The surface covered by this nanobody centred on a helix of its target, a DUF493 domain-containing protein from Bacteroidota. It extended over an acidic loop, an adjoining strand and part of a second helix.

Target sequence: MEDLEALLGRLREKLSEQSWPDVYFFKFIVPTDNEKIGMIYAMFDDSADIQMHESKSNKYTSVSIKTVMIDVESILDIYRKASKIEGIISL

Starting nanobody: QVQLVESGGGLVQPGGSLRLSCAASRSISSNNPMGWYRQAPGKERESVASHFPGGKLYYADSVKGRFTISRDNAKNTVYLQMNSLKPEDTAVYYCTTISRREWETSWGQGTQVTVSS

Folding the sequences together gives this model.
Amino acid sequence: MEDLEALLGRLREKLSEQSWPDVYFFKFIVPTDNEKIGMIYAMFDDSADIQMHESKSNKYTSVSIKTVMIDVESILDIYRKASKIEGIISL
Amino acid sequence: QVQLVESGGGLVQPGGSLRLSCAASRSISSNNPMGWYRQAPGKERESVASHFPGGKLYYADSVKGRFTISRDNAKNTVYLQMNSLKPEDTAVYYCTTISRREWETSWGQGTQVTVSS
Repeated sequence: MEDLEALLGRLREKLSEQSWPDVYFFKFIVPTDNEKIGMIYAMFDDSADIQMHESKSNKYTSVSIKTVMIDVESILDIYRKASKIEGIISL
Repeated sequence: QVQLVESGGGLVQPGGSLRLSCAASRSISSNNPMGWYRQAPGKERESVASHFPGGKLYYADSVKGRFTISRDNAKNTVYLQMNSLKPEDTAVYYCTTISRREWETSWGQGTQVTVSS
């Protein structure tokens, strides 16, 4: 099992090279399941622009989010929450 | 924790209609997803319909065109209008919501829908 905090540490270094607040794009892929999709939606407020698309087989759903993030740590917290969703792929 | 109470289930003939209601025990933000699942005897639970923030809707393929989810935020209630019911729709129907603050799914106790002649 990969160490999530090590991955997030590398991401923190990369994101710290730019200024915040700024627009950030998240993309997640989950097995198609409304509870999992709903958990992704519940991480964001109503100012976020969220688009979802099912694969042609309906086996997977991609969820793309465009939103303003205030700092690096808030972005990392989204990935920590997302990691708790079984079968999620964070891109 | 929010409590969800389903109502409106019952016995109906094939081709009939039912309207399920799910009332929340307290105010639920319009930003909280709400939806319906069902479970038939001997089968796994399956999603039926969901109402996501921004008015985005999901329907299982087996119910598209027959079922309609709607939401009345002032009444803290989500509805499932079920038309053209088939024996395959027989199941216990569960209402769900996901709280943004708790980031956890809440489930109702379920209401039985039986479609039989």

Numbering runs sequentially along each chain, without an antibody scheme. All structures and effects came from comparing computed models, and none was measured.

At the start, the binder's framework met target D33, N34 and E35, while CDR2 lay against the central helix and the strand. In CDR3, W103 reached across both target helices.

## Variant 1: F52L and R100G

Binder F52, in CDR2, touched target N34, I37, G38, Y41 and M52. Binder R100, in CDR3, touched target A42 and D45 and hydrogen-bonded to the F44 backbone. Variant F52L/R100G behaved as a compromised binder in the prediction and was dropped. No reliable pose emerged. Both substitutions probably removed useful contacts, but their effects could not be separated.

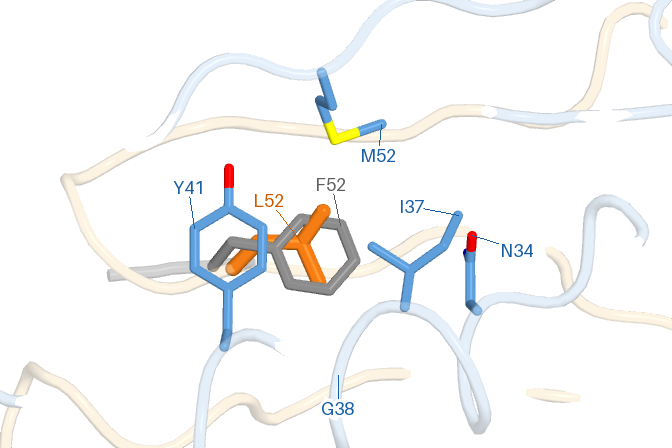
F52L laid onto the earlier pose, with the old side chain gray, the new one orange, and target N34, I37, G38, Y41 and M52 blue. Here and below, any dashes link polar atoms that lie close in one sampled model; only those that persist from model to model count as bonds in the text.

## Variant 2: Y58W

Binder Y58, in CDR2, rested against target N34. The Y58W change was predicted to help binding and was carried forward. Tryptophan touched target T32, N34 and M52 and hydrogen-bonded to E54, suggesting that its larger ring bridged to the strand. The binder's W36 and Y37 also gained contacts with target N34, while binder S47 lost its hydrogen bond there.

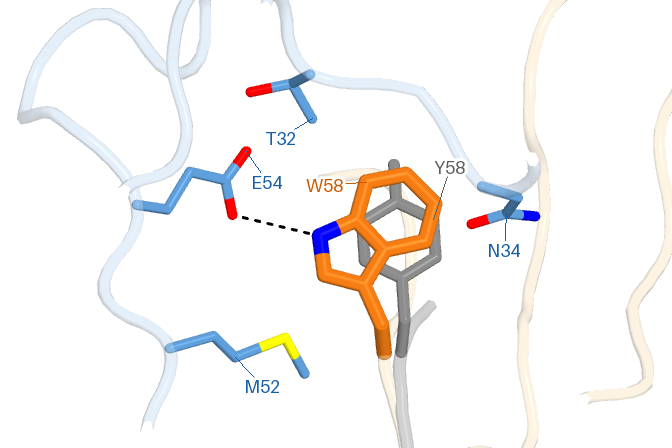
Y58W beside target T32, N34, M52 and E54.

## Variant 3: F52H

F52H replaced the binder ring lying on target I37, G38, Y41 and M52. This variant was expected to bind far more weakly than the best design so far, and could not be placed reliably. Histidine was probably too small and polar for this largely hydrophobic patch.

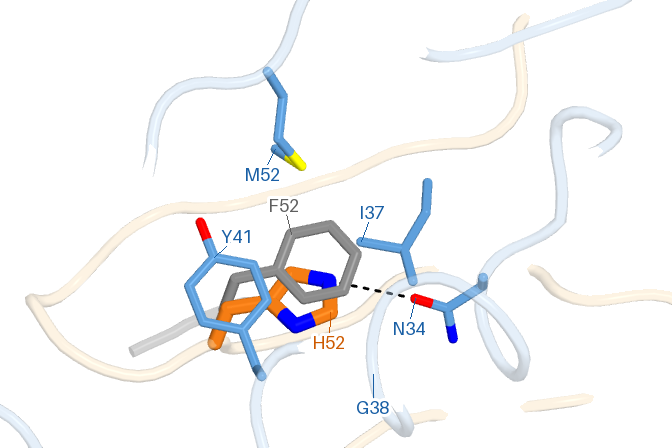
F52H among target I37, G38, Y41 and M52.

## Variant 4: I98V

Binder I98, in CDR3, sat against target E35, G38 and M39. Variant I98V was modelled as roughly equivalent to the best design so far and was not kept. Valine still touched target G38 and M39, so the lost E35 contact apparently mattered little.

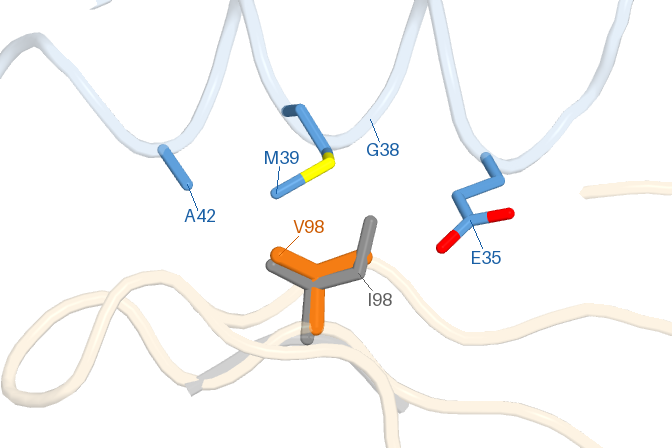
I98V facing target E35, G38, M39 and A42.

## Variant 5: S50L

Binder S50, in CDR2, touched target N34. The S50L change was predicted to hurt binding severely. The complex had no dependable pose, perhaps because leucine was too bulky to fit beside that asparagine.

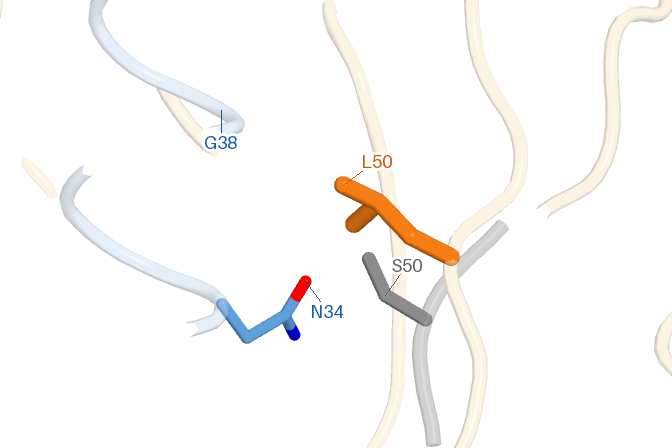
S50L near target N34 and G38.

## Variant 6: S50D

S50D put an acid in place of the same serine beside target N34. This variant was computed to bind more weakly than the best design so far. Aspartate hydrogen-bonded to target N34, which binder F52 now touched too. However, binder W36 lost its backbone bond to that residue, and binder Y37 its packing against target D33 and N34. The new bond seemingly came at the framework's expense.

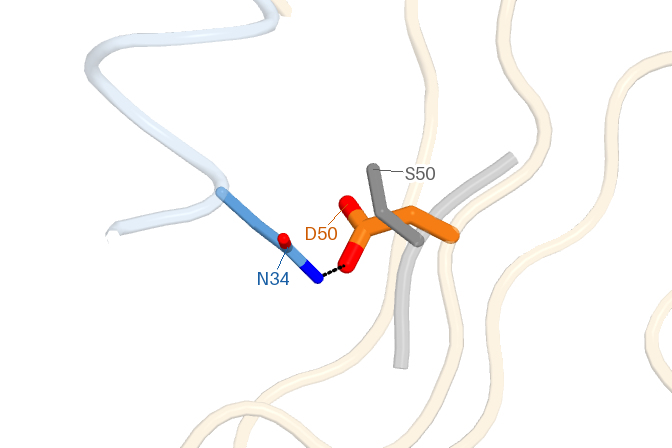
S50D beside target N34.

## Variant 7: K56T and I98A

Binder K56, in CDR2, hydrogen-bonded to target Q51 and the I50 backbone, while binder I98 covered target E35, G38 and M39. Variant K56T/I98A behaved as a badly compromised binder in the model, with no clear placement. Shortening either side chain could have been responsible.

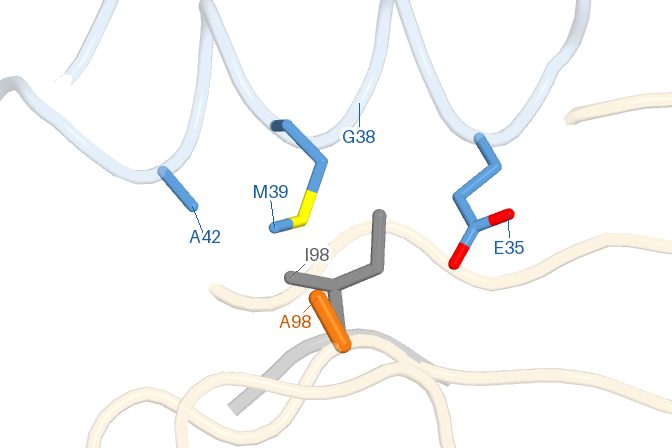
I98A laid onto the earlier pose, with target E35, G38, M39 and A42.

## Variant 8: F52W

F52W enlarged the binder ring that contacted target I37, G38, Y41 and M52. The change hurt predicted binding greatly and left the pose uncertain. Together with the histidine result, this suggested a site closely matched to phenylalanine in size and character.

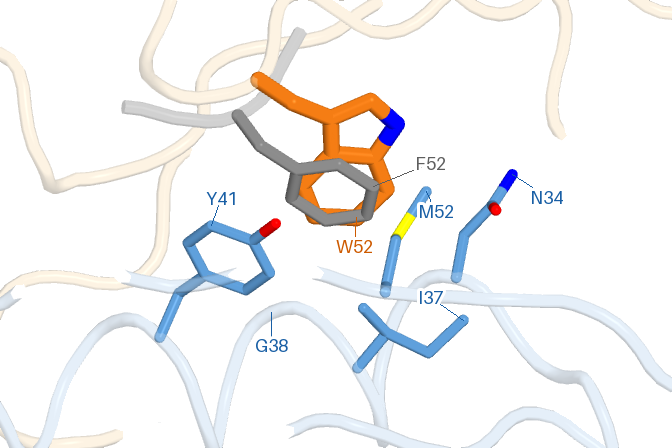
F52W among target I37, G38, Y41 and M52.

## Variant 9: I98W

I98W introduced a large ring where the binder's isoleucine met target E35, G38 and M39. This variant was expected to bind much more weakly than the best design so far. No trustworthy arrangement was found. Valine had been tolerated, so tryptophan probably exceeded the space against the helix.

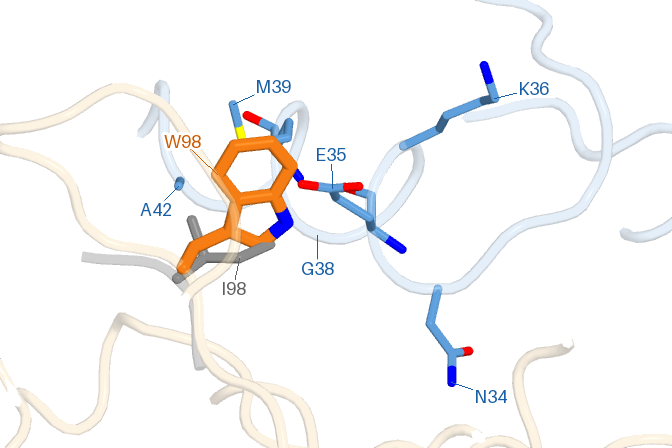
I98W laid onto the earlier pose, near target E35, G38, M39 and A42.

## Variant 10: R100D

Binder R100 lay against target A42 and D45 and bonded to the F44 backbone. Variant R100D was modelled as a severely compromised binder, without a settled pose. Aspartate lacks arginine's reach and hydrogen-bond donors, and the target's acidic loop may also have repelled it.

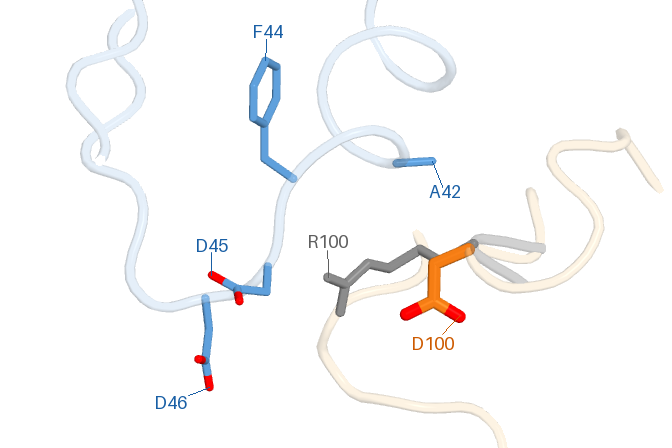
R100D near target A42, F44, D45 and D46.

## Variant 11: I98L and R100D

I98L reshaped the binder side chain on target E35, G38 and M39, while R100D replaced the arginine at target A42, F44 and D45. The pair was predicted to hurt binding sharply, and its contacts could not be established. Because R100D alone had a large effect, this revealed little about leucine.

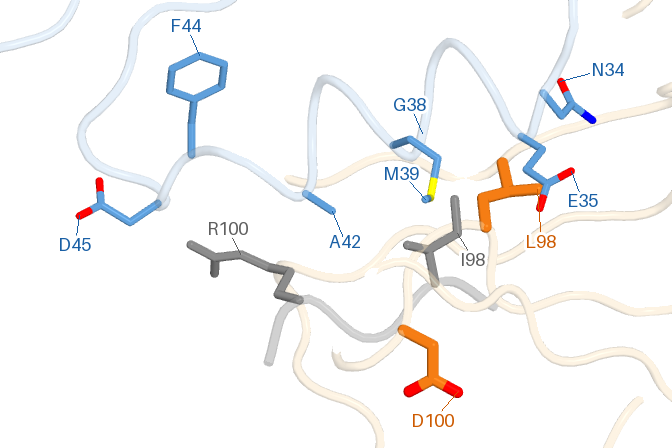
I98L and R100D laid onto the earlier pose, with target E35, G38, M39, A42, F44 and D45.

## Variant 12: R100P

R100P exchanged the binder's arginine, which contacted target A42, F44 and D45, for proline. Computed binding was far weaker than for the best design so far, and the pose was unresolved. Proline carries no charge, so repulsion could not explain every loss here. Removing arginine's contacts probably mattered, and proline may also have distorted CDR3.

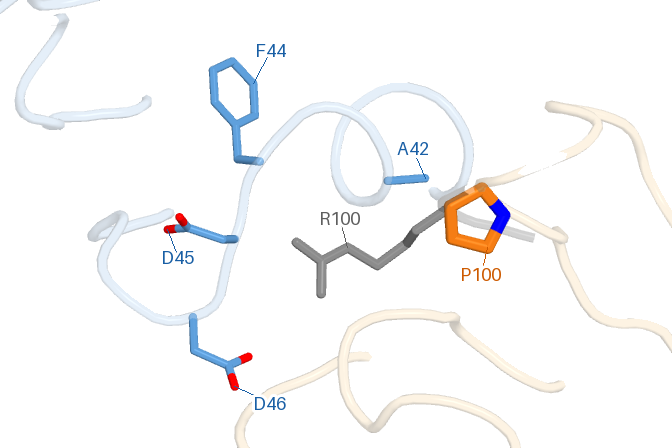
R100P near target A42, F44, D45 and D46.

## Variant 13: S50G and I98E

Binder S50 touched target N34, and binder I98 touched target E35, G38 and M39. Variant S50G/I98E behaved as a greatly compromised binder in the prediction, with no convincing pose. Glutamate may have been repelled by target E35, or glycine may have loosened CDR2, but neither was tested alone.

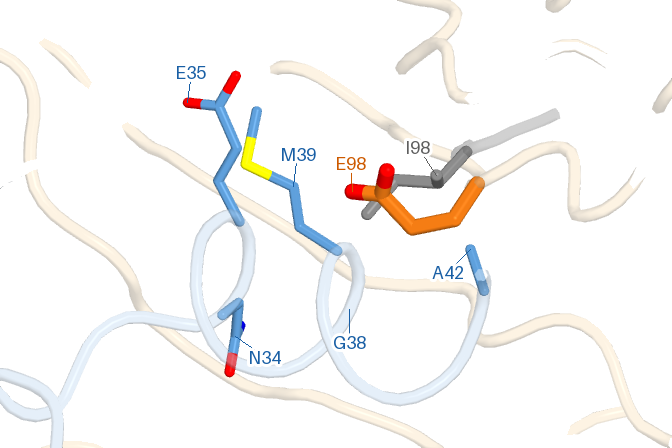
I98E facing target E35, G38, M39 and A42.

## Variant 14: P33I

Binder P33, in CDR1, rested on target G38. The P33I change was predicted to be very harmful to binding, and the nanobody's position was left in doubt. Glycine lets a partner approach a helix closely, so branched isoleucine may have held the surfaces apart.

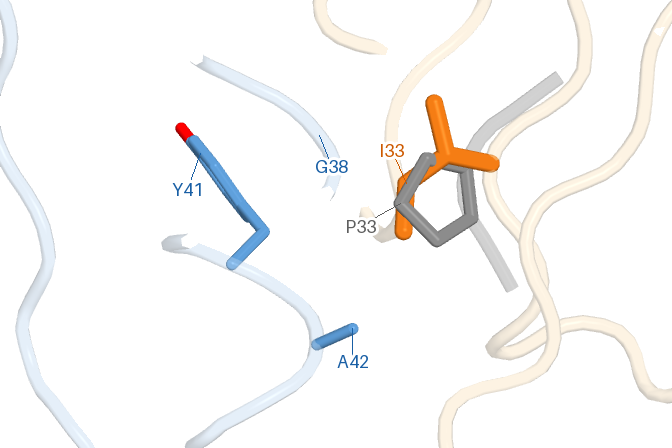
P33I near target G38, Y41 and A42.

## Variant 15: G54K

G54K added a side chain at a CDR2 position with no consistent target contact. This variant was predicted to bind far more strongly than the best design so far, and G54K was kept alongside Y58W. Lysine lay against target D46 and hydrogen-bonded to the backbones of D46 and A48. Its length and positive charge probably suited the exposed carbonyls of this acidic loop.

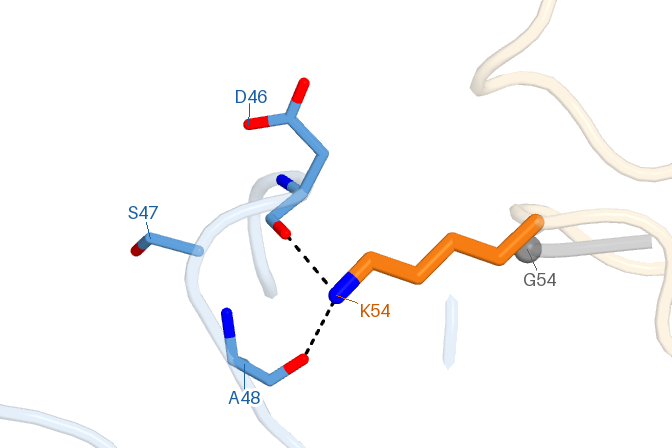
G54K beside target D46, S47 and A48.

## Variant 16: N31L and P33S

In CDR1, N31 grazed target D46, and P33 sat on target G38. Variant N31L/P33S behaved as an improved binder in the model, and both substitutions were kept. Leucine settled against target D46, while serine only brushed target G38 and Y41. Binder S50 exchanged a hydrogen bond with target N34 for packing, and binder D61 lost a bond to target N58. Fuller contact from leucine may have helped, but these mixed shifts did not clearly explain the gain, and neither substitution was isolated.

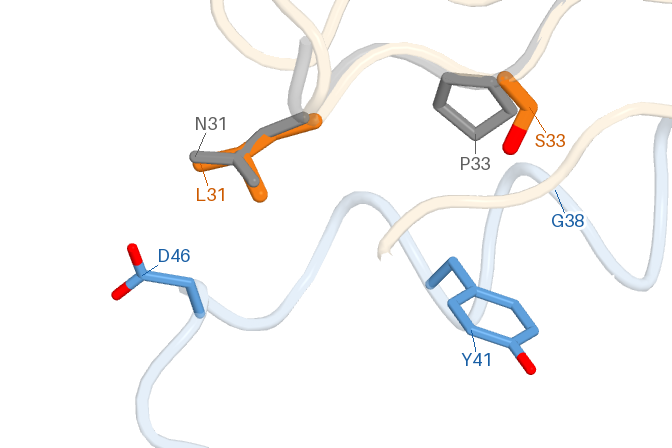
N31L and P33S with target G38, Y41 and D46.

## What the predictions favored

The best design overall carried N31L, P33S, G54K and Y58W. It had a confidently modelled interface and was predicted to bind far better than the start.

Final nanobody: QVQLVESGGGLVQPGGSLRLSCAASRSISSLNSMGWYRQAPGKERESVASHFPKGKLWYADSVKGRFTISRDNAKNTVYLQMNSLKPEDTAVYYCTTISRREWETSWGQGTQVTVSS

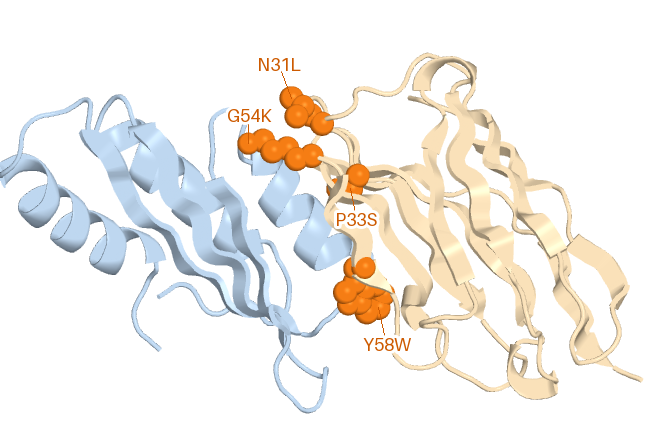
The final complex, with the target pale blue, the binder pale orange and the substituted side chains as orange spheres.

Against the target's central helix, the predictions favored closely fitting binder residues: phenylalanine at 52, isoleucine or valine at 98, serine at 50 and a compact residue at 33. Binder Y37, S47, W103 and T105 also contacted the target, but were never varied.

At the edges, they favored reach: binder W58 toward the strand, and positively charged K54 and R100 bonding to the backbone of the acidic loop. Binder L31 also met that loop, though it was assessed only together with S33.

The binder substitutions to avoid, according to the predictions, were added bulk at 33, 50, 52 or 98, histidine at 52, aspartate at 50 or 100, and proline at 100.